# An antibody Fv against a copper-exporting ATPase

The target comes from a heavy metal translocating P-type ATPase (Cu2+-exporting) of unclassified Chloroflexota: MTRPITFIDLGVGGMTCDDCVVHVTEALESVPGVERATVDLESRSAVVEASPDVPAAALAAAVRATGQYNAFERRRRPASDG

The starting binder is an antibody Fv: VH: EVQLVESGGGLVQPGGSLRLSCAASGFTISDYFMSWVRQAPGKGLEWVSLIFLDGYTNYADSVKGRFIISRDNSKNTLYLQMNSLRAEDTAVYYCARTTDNGEDPVWGQGTTVTVSS VL: DIQLTQSPSFLSASVGDRVTITCRASQGIGKFLAWYQQKPGKAPKLLIYGASKLQSGVPSRFSGSGSGTEFKLTISSLQPEDFATYYCQQTDIWYTITFGQGTRLEIK

This is the structural model for those sequences.
């Protein structure tokens, strides 16, 4: 039995190149409970698929811990399992 | 009416401290990114500090470790605590509301800080 | 770390002229660039955001273009009220925000 997945929309700052996307993706995916992070350089944004109990602060902290990037949560969108 | 009003500027000696205030009306400051931008006499604009919606703060390298941005949401007021002031901190200080794409900023009219012996 | 260099730093022009101001970034910034107008004793006023998007209430004679490292502000037919100082600003506010050094536009 799998837990429901929440879609979490983030703003991401400091990305200037494609390598930045890889670094932010790796940081977000390191957070326990994250299934996948999709990071977009042009819009300076990310969509994180994660269990509902992942704190907003954990995602932002993981990005900030890189020392090169920043993030904040815009919204969460619960997704059905179907 | 959306408005930002800065206060607290004045004359201070090098090494001194000063606290700037920015009173907001017509909107809730915790819904926006809030920033301080300064302009030295006859010079261009220089970003100083930013506070995020979630309270995260960021600073220009020239002020990092000396200035502290903060807000009091119950008073709808933004602050800039300026410590260890230097002559190069002399400027008009603007309070600004911003968004993550730079759209629809709101600026105050500024308050003047003079750091001189 | 991102430096913005405007050219020219000073421009003398006549009412009715077409004016172009250039902003160059030290590294690529996508379309995260804004243009501000500032008159003496006044706070800056946003003209353009997202490199090319006209702010609400700004006259259509102002336009912006560019991406990456080179950006331009164009005033198609200069009006008396357009004599001011113009700044470009890198608008990725999450990490580092910078302004260009400014371009002062004066009447000829």
């Amino acid at each position: 039995m799998t837990r429901p997945i929440t879609f979490i929309d983030l703003g991401v700052g400091g990305m200037t190149c494609d390598d930045c996307v890889v670094h932010v993706t790796e940081a977000l995916e390191s957070v326990p409970g994250v299934e996948r992070a999709t990071v977009d350089l042009e819009s300076r944004s990310a969509v994180v698929e994660a269990s509902p109990d992942v704190p907003a602060a954990a995602l932002a902290a993981a990005v900030r811990a890189t020392g090169q990037y920043n993030a904040f949560e815009r919204r969460r969108r619960p997704a059905s399992d179907g | 009416e959306v408005q930002l009003v800065e206060s607290g500027g004045g004359l201070v000696q090098p090494g001194g401290s000063l606290r700037l205030s920015c009173a907001a009306s017509g909107f809730t400051i915790s819904d926006y990114f809030m920033s301080w931008v300064r302009q030295a006499p006859g010079k261009g604009l220089e970003w100083v500090s930013l506070i995020f919606l979630d309270g995260y703060t960021n600073y220009a390298d020239s002020v990092k470790g000396r200035f502290i941005i903060s807000r009091d949401n119950s008073k709808n007021t933004l602050y800039l605590q300026m410590n260890s002031l230097r002559a190069e901190d002399t400027a008009v200080y603007y309070c600004a509301r911003t968004t993550d794409n730079g759209e629809d900023p709101v600026w105050g009219q500024g308050t003047t800080v003079t750091v001189s012996s | 770390d991102i430096q913005l260099t405007q050219s020219p730093s000073f421009l003398s022009a006549s009412v009715g002229d077409r004016v172009t101001i250039t902003c160059r970034a030290s590294q690529g910034i996508g379309k995260f660039l804004a243009w501000y107008q500032q008159k003496p004793g006044k706070a800056p006023k946003l003209l353009i955001y997202g490199a090319s998007k006209l702010q609400s209430g700004v006259p259509s004679r102002f336009s912006g273009s560019g991406s990456g490292t080179e950006f331009k502000l164009t005033i198609s037919s200069l009006q008396p009220e357009d004599f001011a100082t113009y700044y470009c600003q890198q608008t990725d506010i999450w990490y580092t925000i910078t302004f260009g050094q400014g371009t002062r536009l004066e009447i000829k």

Binder residues are marked HC (heavy chain) or LC (light chain), and unmarked residues are the target's. Numbering runs sequentially along each chain, not by an antibody scheme.

At the start, the heavy chain meets Arg64 on a helix, Asn70 and Phe72 on a strand, and Arg74 in a loop. The light chain shares Asn70 and Phe72 and also reaches Val12, Gly13, Gly14 and Arg44. None of these binders was made or tested; all structures and binding effects are predictions. Each design is compared with its parent, the best design so far.

## CDR-H2 and the Arg64 helix

How is binding affected by HC Tyr56Gln, which replaces a ring lying against Arg64 and Asn70?

Predicted binding suffers badly. No reliable pose emerges, so there are no new contacts to inspect. A flexible amide may be a poor substitute for a flat ring beside arginine.

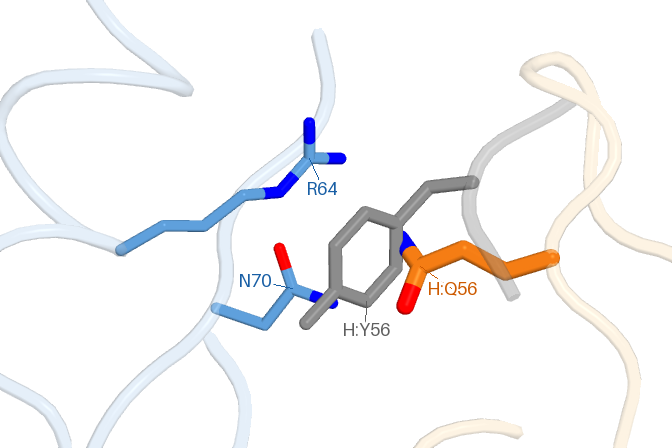
HC Tyr56Gln, with the old side chain in gray, the new one in orange and the target's Arg64 and Asn70 in blue. Throughout, dashed lines are the polar contacts of just the one model drawn; the discussion ignores those that don't recur across predictions.

HC Asp54 forms a salt bridge with Arg64. Does binding drop with HC Asp54Gln?

Yes, it is predicted to drop steeply, and the binder's placement becomes uncertain. Glutamine can hydrogen bond but is longer and neutral, which suggests that the charge pairing matters.

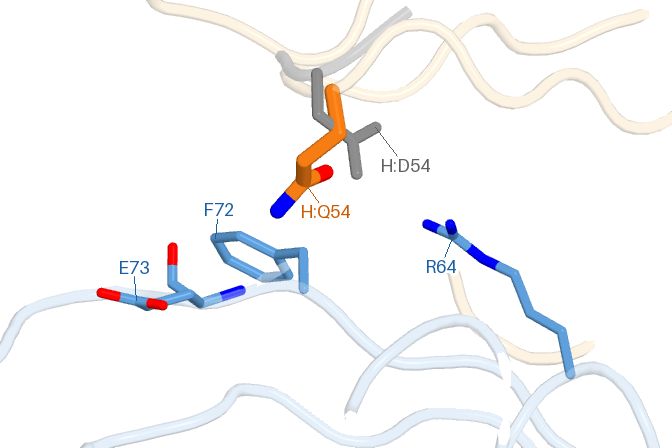
HC Asp54Gln, laid onto the parent's pose, near Arg64, Phe72 and Glu73.

What is the net effect of HC Tyr56Ser + LC Phe32Tyr, which alters one ring touching Arg64 and Asn70 and another touching Arg44?

A large computed loss in binding, with no dependable pose. Removing the HC ring is a plausible cause, given the glutamine result, but this design cannot separate the two changes.

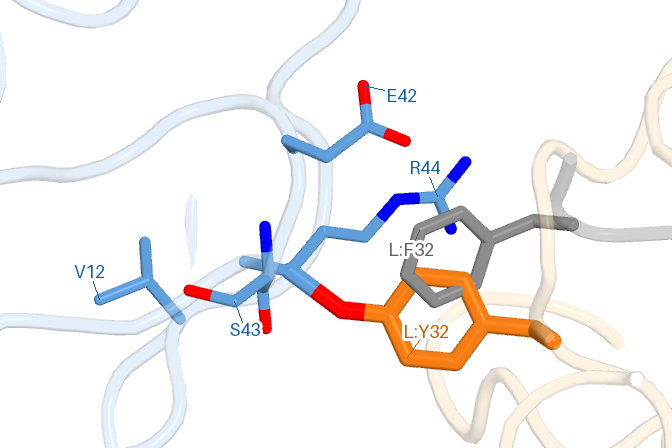
LC Phe32Tyr with Val12, Glu42, Ser43 and Arg44.

## CDR-L3 and its neighbouring loops

LC Trp94 rests against Val12, Gly13, Asn70 and Phe72. Would you expect LC Trp94Gly to destabilise the complex?

No, the modelled complex is greatly stabilised, and this design becomes the parent. The glycine only grazes Gly13, Asn70 and Phe72, and the binder shifts. HC Phe33 and HC Asp100 now press against Arg74, and HC Phe52 moves from Asn70 to Phe72. HC Tyr56 leaves Asn70, and HC Asp100 leaves Phe72. Despite its contacts, the bulky tryptophan probably keeps the Fv from a better seating.

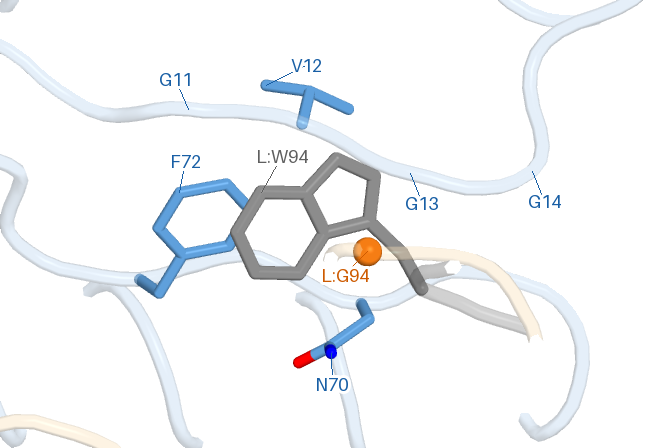
LC Trp94Gly with Val12, Gly13, Asn70 and Phe72.

Should I worry about LC Gly94Asn, which adds a side chain where glycine skims Gly13, Asn70 and Phe72?

Yes, binding is predicted to worsen, so glycine stays. Asparagine settles against Gly13 and Asn70. HC Phe52 regains Asn70 and HC Asp100 regains Phe72, while the packing around Arg74 is lost. Even a modest side chain seems to partly undo the new arrangement.

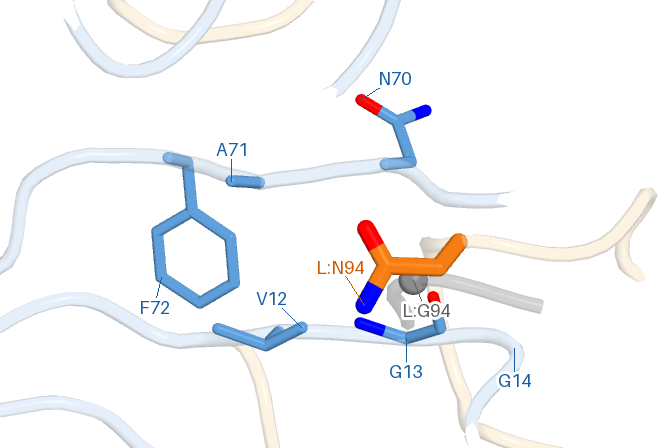
LC Gly94Asn with Gly13, Asn70, Phe72 and their neighbours.

In this parent, HC Tyr56 leans on Arg64 alone. What does HC Tyr56Lys do to binding?

Computed binding suffers heavily. Lysine still lies along Arg64 but brings a positive charge close to it, and HC Phe33 loses Arg74. Repulsion likely adds to the cost of losing the ring.

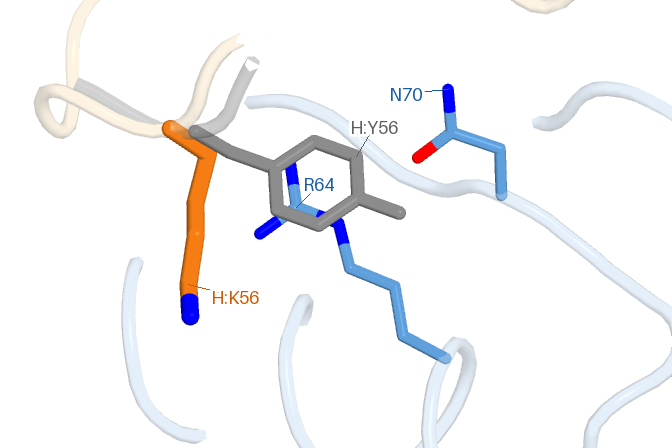
HC Tyr56Lys beside Arg64 and Asn70.

LC Gly30 has no steady target contact, while LC Ile93 sits against Phe72. Does binding fall with LC Gly30Tyr + LC Ile93Ala?

Yes, predicted binding falls. The tyrosine just brushes Thr16 and Glu42, and the alanine hardly reaches Gly13, Asn70 and Phe72. In a shifted pose, HC Phe52 gains Asn70 and LC Asp92 gains Gly13 and a hydrogen bond to the Gly14 backbone, but HC Phe33 and HC Asp100 stop packing against Arg74. Thinner coverage of Phe72 may contribute, though neither change is isolated.

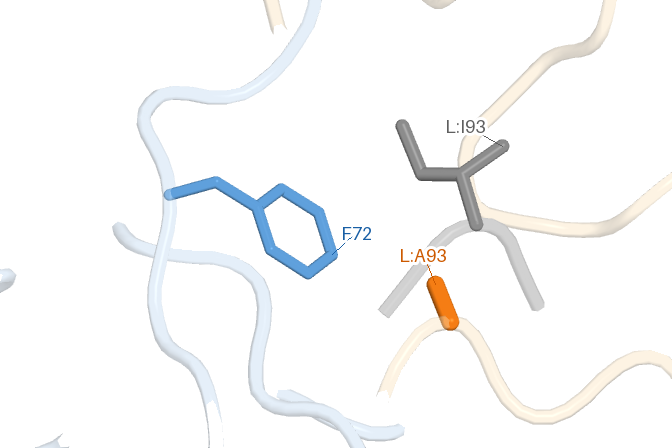
LC Ile93Ala beside Phe72.

What is the net result of LC Gly30Glu + LC Gly94Arg, replacing one glycine without a steady partner and another lightly touching Gly13, Asn70 and Phe72?

A large loss in predicted binding, and no trustworthy pose. A long, positive side chain at LC position 94 would plausibly crowd this arginine-rich site, but the glutamate's share is unknown.

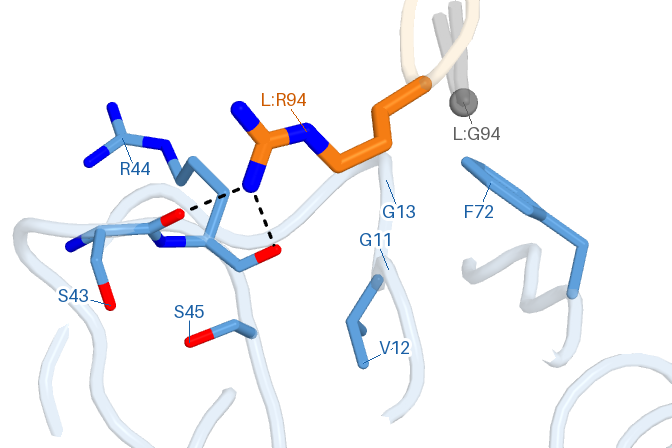
LC Gly94Arg with Val12, Gly13, Arg44, Phe72 and nearby residues.

Would HC Tyr56Ser on its own, taking the ring off Arg64, destabilise the complex?

Yes, the modelled complex is much less stable. Serine hydrogen bonds to Arg64, but the binder moves. HC Tyr32 picks up Arg75, while HC Phe33 and HC Asp100 lose their packing with Arg74. A hydrogen bond apparently cannot replace a broad aromatic face.

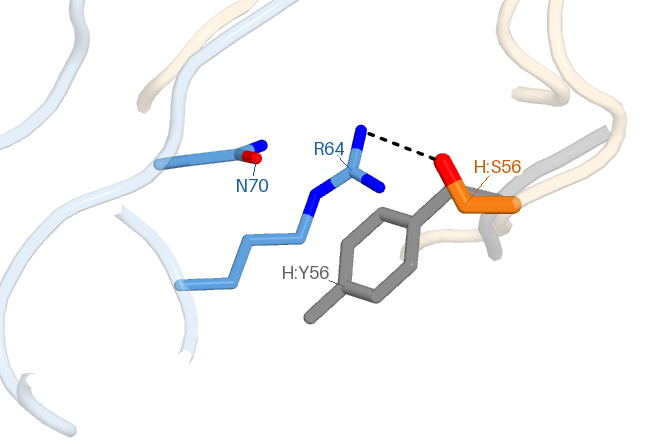
HC Tyr56Ser beside Arg64 and Asn70.

## The light-chain side of the site

Is there reason to worry about LC Ile93Val, which shortens a side chain resting on Phe72?

No, it seems to leave predicted binding about the same, and the parent is kept. Valine still meets Phe72, so isoleucine's extra carbon appears dispensable.

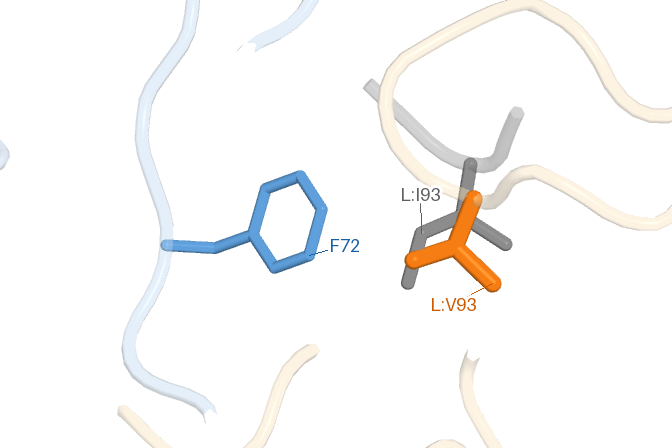
LC Ile93Val beside Phe72.

LC Tyr95 lies against Gly14. How does binding respond to LC Tyr95Thr?

Predicted binding improves, and this design becomes the parent, with LC Gly94 retained. Threonine contacts Gly13, and the backbone of LC Gly94 gains a hydrogen bond to Asn70. The smaller residue may let the loop fit more closely.

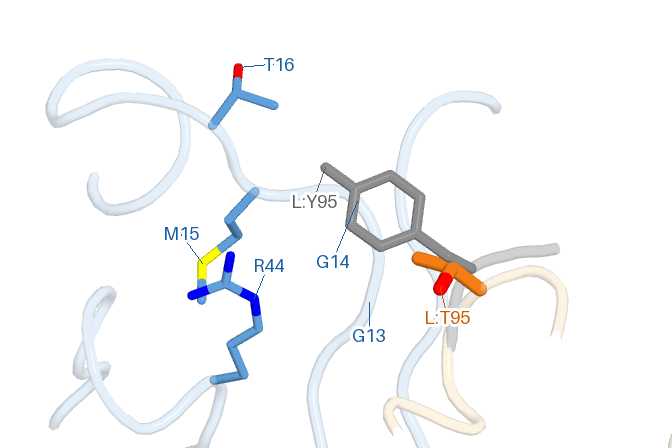
LC Tyr95Thr with Gly13, Gly14, Met15, Thr16 and Arg44.

LC Gly30 now grazes Arg44. Does binding drop with LC Gly30Ala?

No, computed binding holds roughly steady, and the change is not carried forward. Alanine makes only glancing contact with Glu42 and Arg44, probably too little to matter.

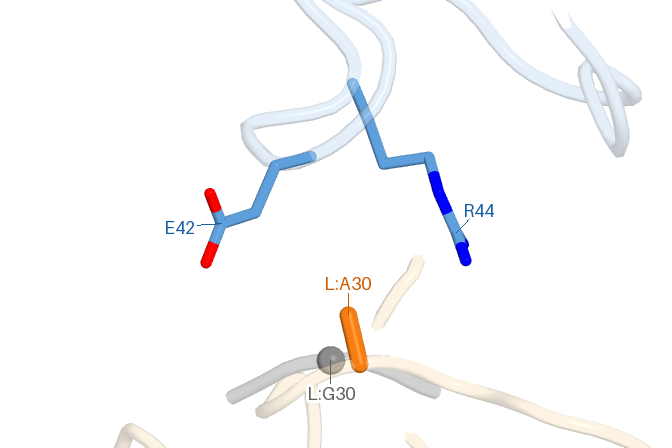
LC Gly30Ala near Glu42 and Arg44.

LC Phe32 touches Ser43 and Arg44, and LC Ile93 touches Phe72. What is the net effect of LC Phe32Tyr + LC Ile93Pro?

A net gain in predicted binding, so both changes enter the parent. Proline keeps the Phe72 contact, while tyrosine lies against Arg74 and hydrogen bonds to it. The pose shifts, adding salt bridges from LC Asp92 to Arg74 and from HC Asp31 to Arg76, plus a hydrogen bond from the HC Ser30 backbone to Arg76. The LC Gly94 bond to Asn70 and the LC Thr95 contact with Gly13 disappear. The new hydroxyl and a stiffer loop could both help, and neither can take sole credit.

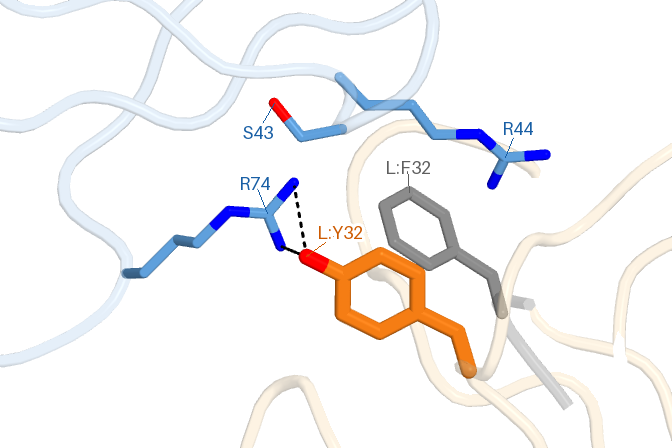
LC Phe32Tyr with Ser43, Arg44 and Arg74.

## Rings facing the target's arginines

Would you expect HC Tyr56Thr + LC Tyr32Phe to destabilise the complex, given that these tyrosines meet Arg64 and Arg74 respectively?

Yes, it is predicted to be strongly destabilised. Threonine touches and hydrogen bonds to Arg64, while phenylalanine returns to Ser43 and Arg44. HC Ser30 and HC Asp31 release Arg76, and HC Phe33 loses Arg74. This fits a role for the LC hydroxyl, but replacing HC Tyr56 is costly elsewhere and might alone explain the loss.

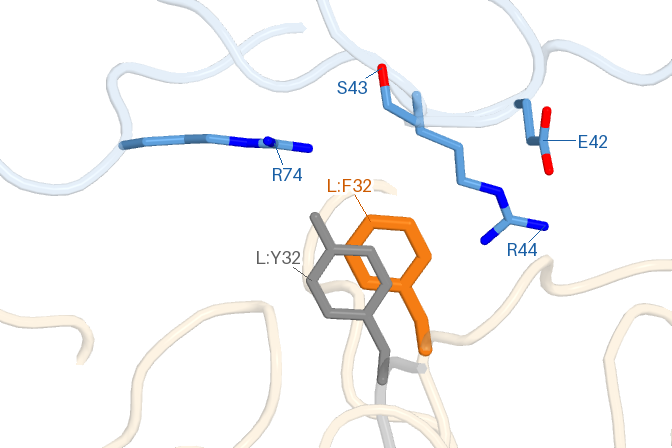
LC Tyr32Phe with Glu42, Ser43, Arg44 and Arg74.

HC Phe33 spans Phe72 and Arg74, and LC Ile29 touches Arg44. Should I be concerned about HC Phe33Leu + LC Ile29Tyr?

Yes, binding is predicted to worsen, and the parent stands. Leucine finds no steady contact, while the new tyrosine reaches Thr16 and Arg44. HC Asp100 gains Phe72 and LC Tyr32 bonds to the Ser43 backbone. However, Arg74 loses its packing with LC Tyr32 and its salt bridge with LC Asp92, and Arg76 loses its bond to HC Ser30. A looser hold on Arg74 is a likely cause, to which either change could contribute.

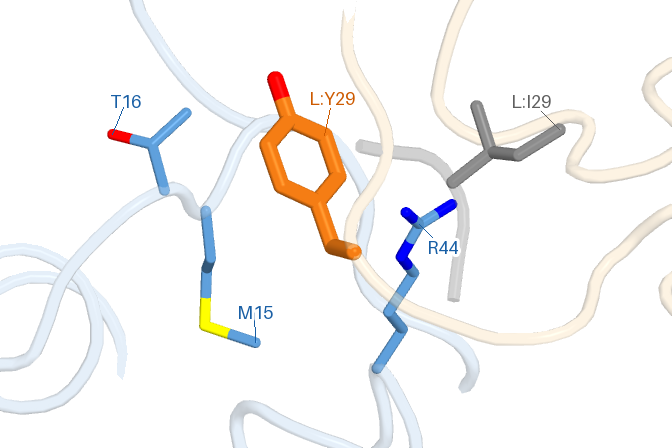
LC Ile29Tyr, with the parent laid onto the new pose, near Met15, Thr16 and Arg44.

## The whole interface

Which design is best overall?

It carries LC Phe32Tyr + LC Ile93Pro + LC Trp94Gly + LC Tyr95Thr, with the heavy chain unchanged. Its interface is confidently modelled, and it is predicted to bind far better than the start.

Its sequence is: VH: EVQLVESGGGLVQPGGSLRLSCAASGFTISDYFMSWVRQAPGKGLEWVSLIFLDGYTNYADSVKGRFIISRDNSKNTLYLQMNSLRAEDTAVYYCARTTDNGEDPVWGQGTTVTVSS VL: DIQLTQSPSFLSASVGDRVTITCRASQGIGKYLAWYQQKPGKAPKLLIYGASKLQSGVPSRFSGSGSGTEFKLTISSLQPEDFATYYCQQTDPGTTITFGQGTRLEIK

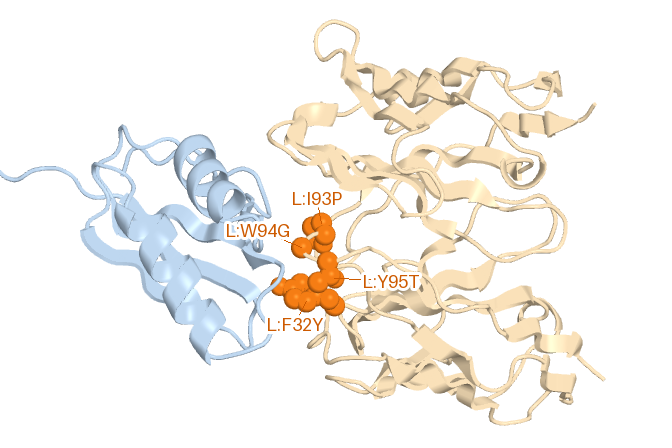
The final complex, with the target in pale blue, the binder in pale orange and side chains that differ from the start as orange spheres.

What does this target want from a binder?

The predictions favor acids and aromatic rings facing its arginines. Arg64 pairs with HC Asp54 and HC Tyr56, the contacts best supported by single changes. Arg74 is surrounded by HC Phe33, HC Asp100, LC Tyr32 and LC Asp92. Further salt bridges join LC Asp92 to Arg44, HC Asp100 to Arg75 and HC Asp31 to Arg76. Phe72 takes nonpolar cover from HC Phe33, HC Phe52 and LC position 93, where isoleucine, valine and proline all keep contact.

The predictions also favor a compact CDR-L3, with glycine at LC position 94 and threonine over tyrosine at LC position 95. They argue against bulk at LC position 94, neutralising HC Asp54, trading HC Tyr56 for a small polar or positive residue, and gaining peripheral contacts at the expense of Arg74.